User: I have an 81-residue minibinder aimed at a CDI immunity protein domain-containing protein from Pseudomonadota.

Starting design: GPKFVLIPPERRELVERLFSEAARGESPDPELIEAVAAFYERLREKGVTSFEDFDVSDYIKAWKIVRDAMKRLRERERRAQ

Target: MNEYLFENINYENDDEWVLKDFFNSLHLQGKLLYGVDNIIKRCGFVINETYCHYPDLQDIDPEFHFEGIMFGVWEGEKIVPEAIGFKYTKLACEKYLKLHPEDSNKVNEFLEKILS

Predicted structure:
């Protein structure tokens, strides 16, 4: 089956290439649905080289005092506004559904939560 | 419990081992030794005393430290070839 949700990434000119690689990595690891569930719940997570986190203003480390959503892969990290993060989460779900129609009930539940 | 759920157990053990070794100065990577010392200072300031008490922020920070050390190792090996 297809291994990439986002294809033909222009790493030099695409400001959101980290997000595309993030969702591709989750999909390749068989964790796309797990990752989407946690993003919707605003729960940070790490899966091997791939991570997502929300602001942690109670943490002493100023690294976690950002606004938005942090997305990370081996090659880079990007903090984006929540609207951008959920935009790409929705896009990833839509592409996942095309490749995995058998998961349509679960994916549609996620899409409804994202759009609410 | 804390949301640190998807670091595989063997990856967690690697992070904990590398941190323990670096905390004792038993790493060939001086940047890892420095980063681990700073990380433990942060943990002490927030009252975290063991890996079992790590939250997600703690695991992400620990992972970034290990990732950066692994990138430095790979770069040294590439230059040596």
């Amino acid at each position: 089956m297809n291994e990439y949700l986002f294809e033909n990434i222009n790493y030099e000119n695409d400001d959101e290439w980290v997000l595309k690689d993030f969702f591709n990595s989750l999909h390749l690891q068989g964790k796309l649905l797990y990752g989407v569930d946690n993003i919707i719940k605003r729960c940070g997570f790490v899966i091997n080289e791939t991570y997502c986190h929300y602001p942690d203003l109670q943490d002493i480390d100023p690294e976690f005092h950002f606004e938005g959503i942090m997305f990370g892969v081996w090659e880079g990290e990007k903090i984006v506004p929540e609207a951008i993060g959920f935009k790409y989460t929705k896009l990833a779900c839509e592409k996942y559904l095309k490749l995995h129609p058998e998961d349509s009930n679960k994916v549609n539940e996620f899409l409804e939560k994202i759009l609410s | 419990g804390p949301k640190f759920v998807l670091i595989p157990p063997e990856r967690r053990e690697l992070v904990e081992r590398l941190f323990s070794e670096a905390a004792r100065g038993e790493s060939p990577d001086p940047e890892l030794i420095e980063a681990v010392a700073a990380f433990y200072e942060r943990l002490r300031e927030k009252g975290v005393t063991s890996f079992e008490d790590f939250d997600v922020s703690d695991y992400i920070k620990a992972w970034k430290i290990v990732r950066d050390a692994m990138k430095r190792l790979r770069e040294r090996e590439r230059r040596a070839q």

How does the design sit?

Advisor: Its third helix lies across the target's Tyr51, His53 and Phe64 and extends to Trp74. Its N-terminal loop runs beside the target strand bearing Val46, and its second helix faces an acidic target loop. The structures and binding effects described here all come from computation, not experiment.

User: The first trial is K64N. The binder's Lys64, in the third helix, rests on target Tyr51 and forms salt bridges with Glu63 and Glu77. Is binding better afterwards, or not?

Advisor: It's predicted to be far worse, so the starting design remains the current lead. No reliable bound arrangement emerges. Asparagine is short and neutral, and probably cannot replace lysine's pairing with those glutamates.

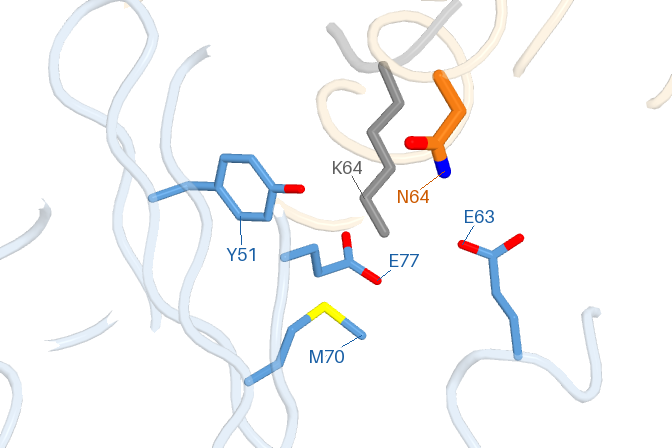
K64N, with the old side chain gray, the new one orange, and target Tyr51, Glu63, Met70 and Glu77 blue. Only one of the repeated predictions is pictured each time, with dashes for its possible hydrogen bonds; the text follows the consensus of the predictions, so the two can differ.

User: On the same helix, binder Ile60 nestles against target Val46, Tyr51, His53 and Phe64. Would you expect I60F to loosen the hold?

Advisor: Yes, the predicted hold is much looser, and the binder cannot be placed with confidence. Phenylalanine is also hydrophobic, but its rigid ring may not fit the space isoleucine occupies.

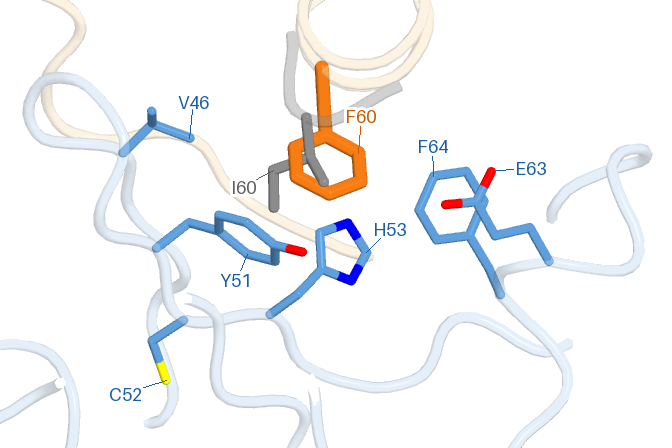
I60F among target Val46, Tyr51, His53 and Phe64.

User: Binder Asp58, also in that helix, sits near the like charge of target Asp59. Does D58R hurt binding?

Advisor: Yes, predicted binding suffers badly, with no dependable placement. The contacts don't explain this, since reversing the charge would seem to relieve a repulsion.

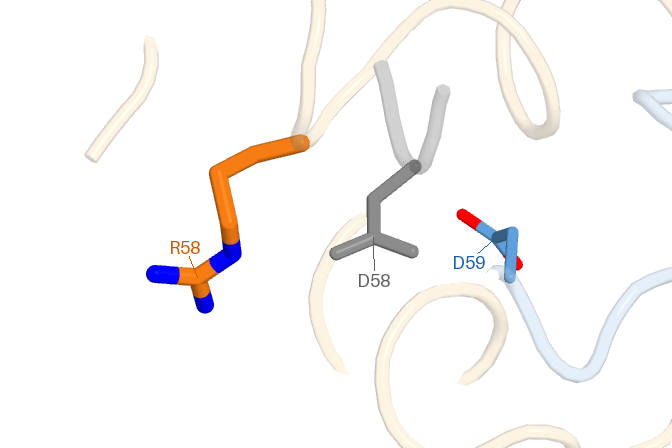
D58R near target Asp59.

User: F4N changes binder Phe4, in the N-terminal loop, which has no lasting target contact. How would you categorise its effect on affinity?

Advisor: Strongly affinity-enhancing in the prediction, so F4N enters the current lead. Asn4 hydrogen-bonds to the backbone of target Gly44, leans on Phe45 and pairs backbone to backbone with Val46. The loop probably settles along the target strand, outweighing some packing lost elsewhere.

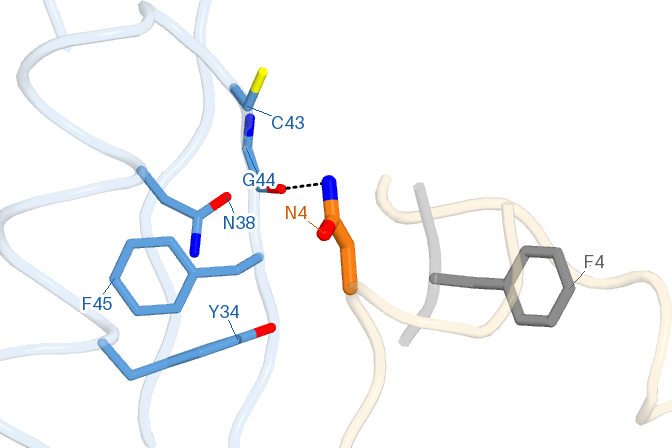
F4N beside target Tyr34, Asn38, Gly44 and Phe45.

User: In that loop, binder Leu6 touches target Lys31, Tyr34 and Ile47, and makes backbone hydrogen bonds with Val46 and Asn48. What is expected of L6E relative to the current lead?

Advisor: Likely comparable binding, and the change isn't kept. Glu6 retains the backbone bonds and trades hydrophobic packing for a salt bridge with target Lys31, apparently an even exchange.

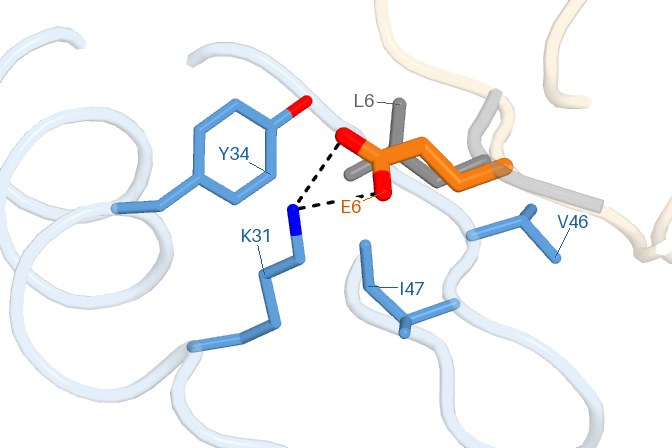
L6E with target Lys31, Tyr34, Val46 and Ile47.

User: Binder Val56, early in the third helix, lies against target Gly44, Phe45 and His53. Can you summarise the consequence of V56P?

Advisor: Greatly reduced predicted binding, without a trustworthy bound structure. Proline restricts the backbone and lacks an amide hydrogen, so it may distort how this end of the helix meets the target.

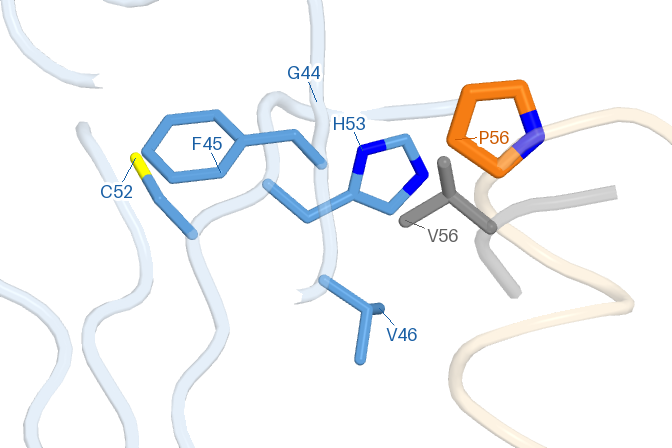
V56P facing target Gly44, Phe45 and His53.

User: Lys3, in the binder's N-terminal loop, only grazes target Tyr34. Is binding better after K3Q?

Advisor: Not better; it's predicted to be about the same, so lysine stays. Gln3 hydrogen-bonds to target Tyr34 through its backbone, which seems to add little.

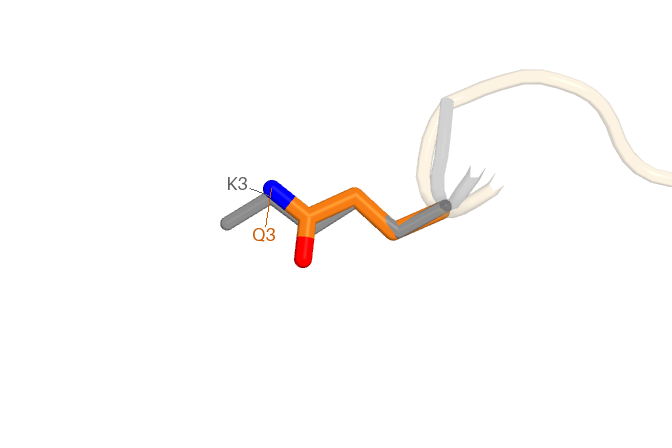
K3Q, with no target residue near enough to draw.

User: Would you expect K3W, replacing that same lightly touching lysine, to loosen the hold?

Advisor: Yes, the modelled hold loosens. Trp3 finds no persistent partner on the target. Its bulk might disturb the loop, but the contacts offer no clear explanation.

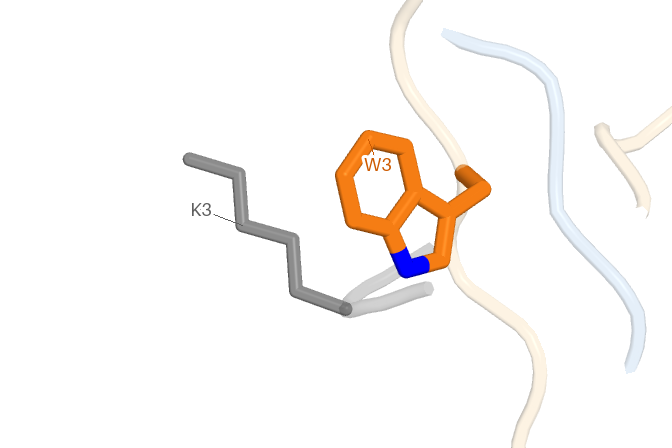
K3W, with the old binder overlaid on the new pose and no target residue near enough to draw.

User: Binder Glu45, in the second helix, leans on the target's Ile60. Does E45S hurt binding?

Advisor: No, computed binding is essentially unchanged, and the current lead stands. The shorter serine gives up the contact, suggesting that it contributes little.

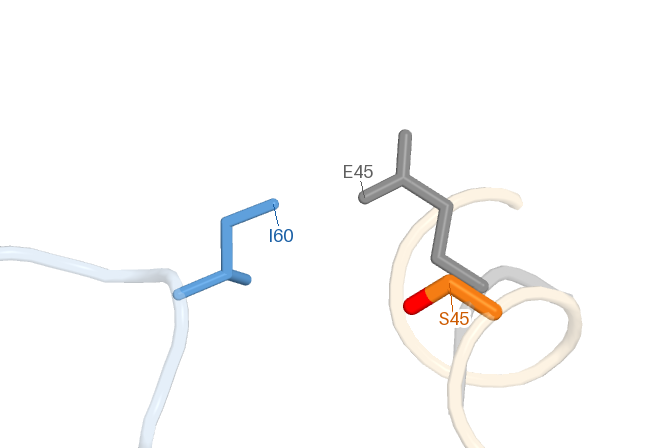
E45S next to target Ile60.

User: N4V replaces the binder's loop asparagine, which engages target Gly44, Phe45 and Val46. Is it affinity-enhancing, reducing or neutral?

Advisor: Affinity-reducing, as predicted. Val4 merely brushes target Val46, the hydrogen bonds disappear, and binder Leu6 loses contact with target Tyr34. Valine branches close to the backbone, which may keep the loop from seating against the strand.

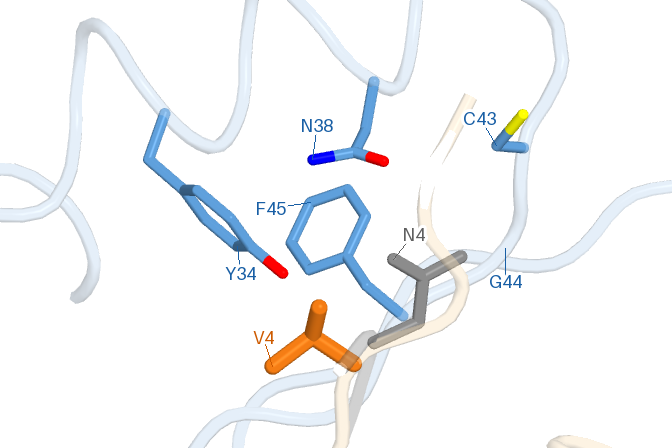
N4V beside target Tyr34, Asn38, Gly44 and Phe45.

User: Further along the loop, binder Pro8 hardly reaches target Asn48. What outcome is expected for P8D against the current lead?

Advisor: Likely improved binding, and P8D is carried forward with F4N. Asp8 fits against target Asn48 and hydrogen-bonds to it through both backbone and side chain. Proline has neither an amide hydrogen nor a polar side chain, so these bonds plausibly explain the gain. Among other shifts, binder Val66 now meets target Trp74, while binder Lys46 loses its salt bridge with target Asp59.

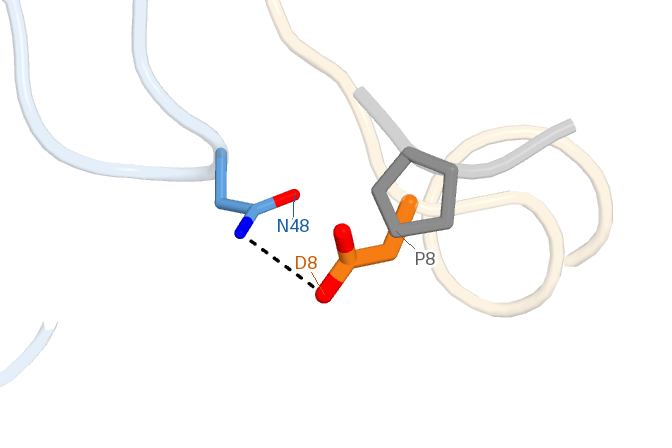
P8D alongside target Asn48.

User: The binder's Ile60 now contacts target Tyr51, His53, Phe64 and Met70. In short, what does I60P do?

Advisor: It sharply reduces predicted binding and leaves the binder's position uncertain. Proline probably disrupts the third helix while removing packing. Together with I60F, this suggests that the site needs a helix-compatible residue shaped like isoleucine.

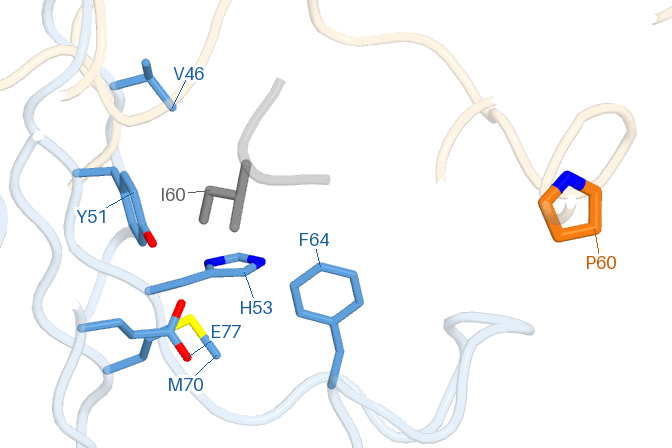
I60P overlaid on the earlier design's pose, amid target Tyr51, His53, Phe64 and Met70.

User: Binder Val15, in the first helix, makes no consistent contact with the target. Is binding better after V15I, or not?

Advisor: Not better; the prediction is about level, and valine stays. Ile15 doesn't engage the target either, as seems reasonable for a conservative change away from the interface.

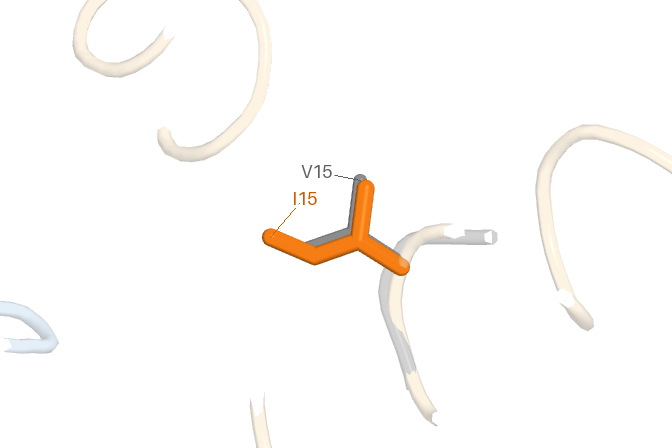
V15I, with no target residue close enough to show.

User: Back at binder Asn4, with its links to target Gly44, Phe45 and Val46, would you expect N4L to loosen the hold?

Advisor: No, the predicted hold is much the same, though asparagine is retained. Leu4 loses the contacts with target Gly44 and Phe45 but keeps the backbone hydrogen bond with Val46. Asparagine and leucine share that bond, while phenylalanine and valine lack it, so backbone pairing may matter more than side-chain polarity.

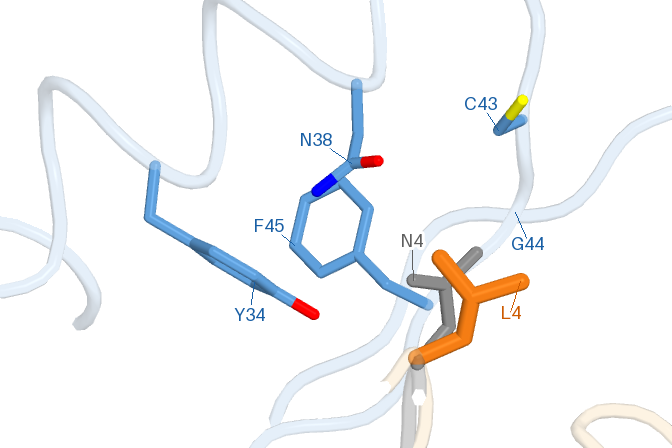
N4L beside target Tyr34, Asn38, Gly44 and Phe45.

User: The binder's Met70, in the third helix, rests against target Trp74. Does M70I hurt binding?

Advisor: No, modelled binding is essentially unchanged, and methionine stays. Ile70 still meets the tryptophan while some contacts shift elsewhere. Either hydrophobic side chain appears to suit the ring.

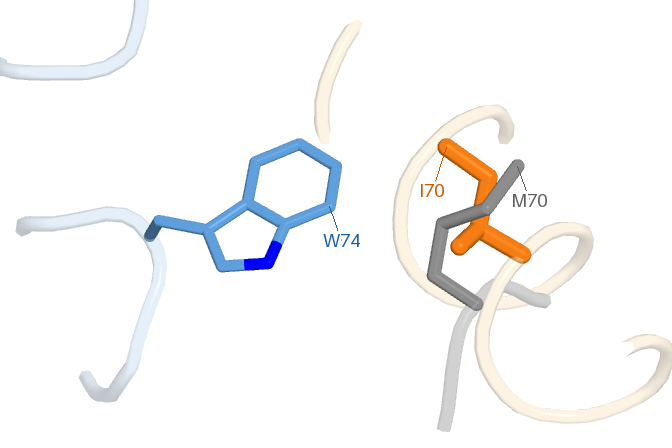
M70I against target Trp74.

User: Binder Arg11, in the first helix, lies against target Asn48 and forms a salt bridge with Glu49. How would you categorise R11A?

Advisor: Affinity-neutral by prediction, and it isn't adopted. Ala11 loses the bridge and only skims target Asn48. That bridge may be worth little, or the restored one between binder Lys46 and target Asp59 may compensate.

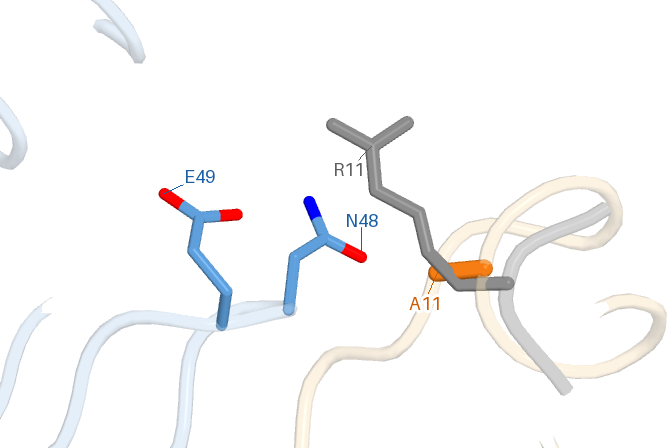
R11A near target Asn48 and Glu49.

User: Binder Val66, in the third helix, touches target Trp74. How is V66L expected to compare with the current lead?

Advisor: Binding is predicted to improve, so V66L joins F4N and P8D. Leu66 keeps the tryptophan contact, while binder Val5 gains packing with target Val46, and binder Trp63 with target Tyr51. Leucine's longer reach may let both helix and loop sit more snugly.

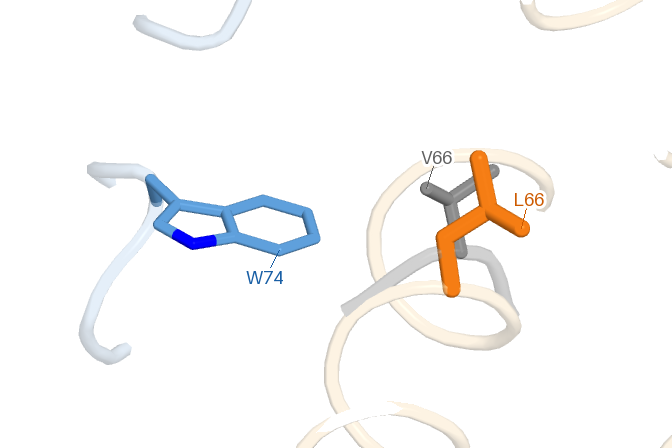
V66L against target Trp74.

User: L66F replaces that leucine beside target Trp74. What's the consequence, in brief?

Advisor: Reduced predicted binding, so leucine stays. Phe66 still meets the tryptophan, but binder Ile7 and Tyr59 lose their packing with target Val46. Leucine seems to be the size that fits, with the larger ring perhaps displacing its neighbours.

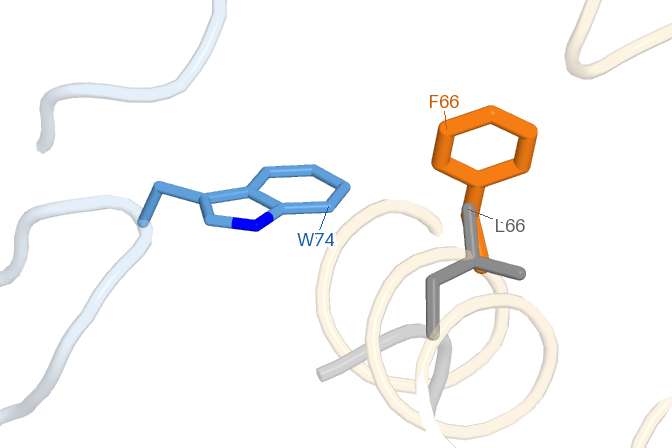
L66F against target Trp74.

User: Binder Tyr59, in the third helix, sits against target Val46. Is binding better after Y59K?

Advisor: No, it's predicted to be far worse. Lys59 scarcely reaches target Val46, binder Ile7 loses its packing with target Val46 and Asn48, and binder Asp55 approaches the like charges of target Asp56 and Asp59. The aromatic ring probably both covers the valine and supports the binder's loop, which a flexible, charged lysine does poorly.

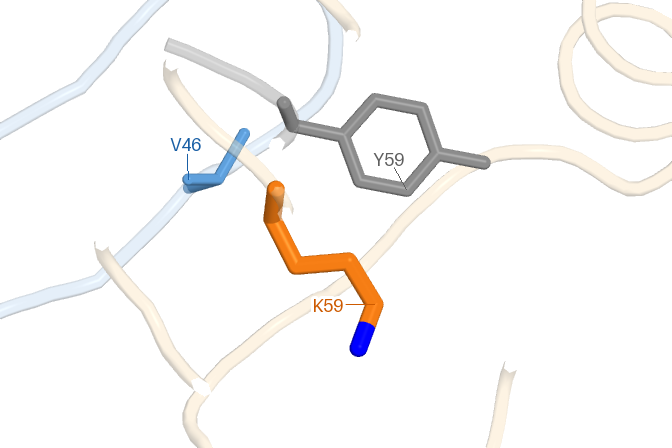
Y59K next to target Val46.

User: Which design is best overall?

Advisor: F4N/P8D/V66L, which has a confidently modelled interface and is predicted to bind far better than the start.

Its sequence: GPKNVLIDPERRELVERLFSEAARGESPDPELIEAVAAFYERLREKGVTSFEDFDVSDYIKAWKILRDAMKRLRERERRAQ

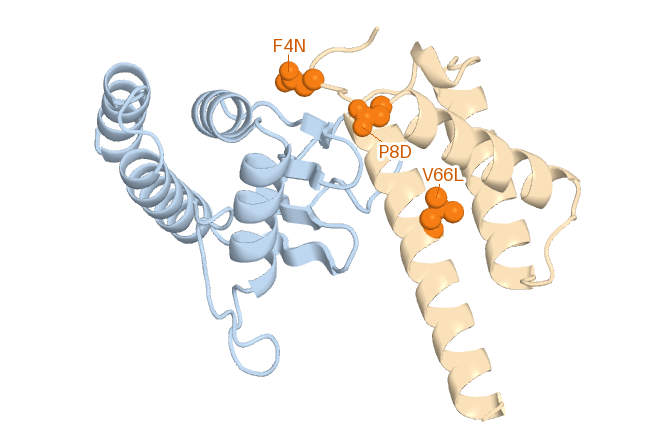
The whole F4N/P8D/V66L complex, with the target pale blue, the binder pale orange and the changed side chains as orange spheres.

User: What does this target want from a binder?

Advisor: The predictions favor a loop whose backbone pairs with target Val46 and Asn48. Asparagine or leucine at binder position 4 allows this, and aspartate at 8 adds hydrogen bonds to target Asn48.

On the binder's third helix, they favor closely fitted hydrophobic side chains: valine at 56 against target Phe45 and His53, tyrosine at 59 over Val46, isoleucine at 60 among Tyr51, His53 and Phe64, and leucine at 66 on Trp74. Lysine at binder position 64 supplies the reach and charge for target Glu63 and Glu77. Binder positions 6, 11, 15, 45 and 70 tolerate the changes tried, without gain.

In the binder, the predictions argue against proline at 56 or 60, phenylalanine at 4, 60 or 66, valine at 4, tryptophan at 3, lysine at 59 and asparagine at 64. They also favor keeping binder Asp58 over arginine, however attractive a positive charge looks beside the target's acidic loop.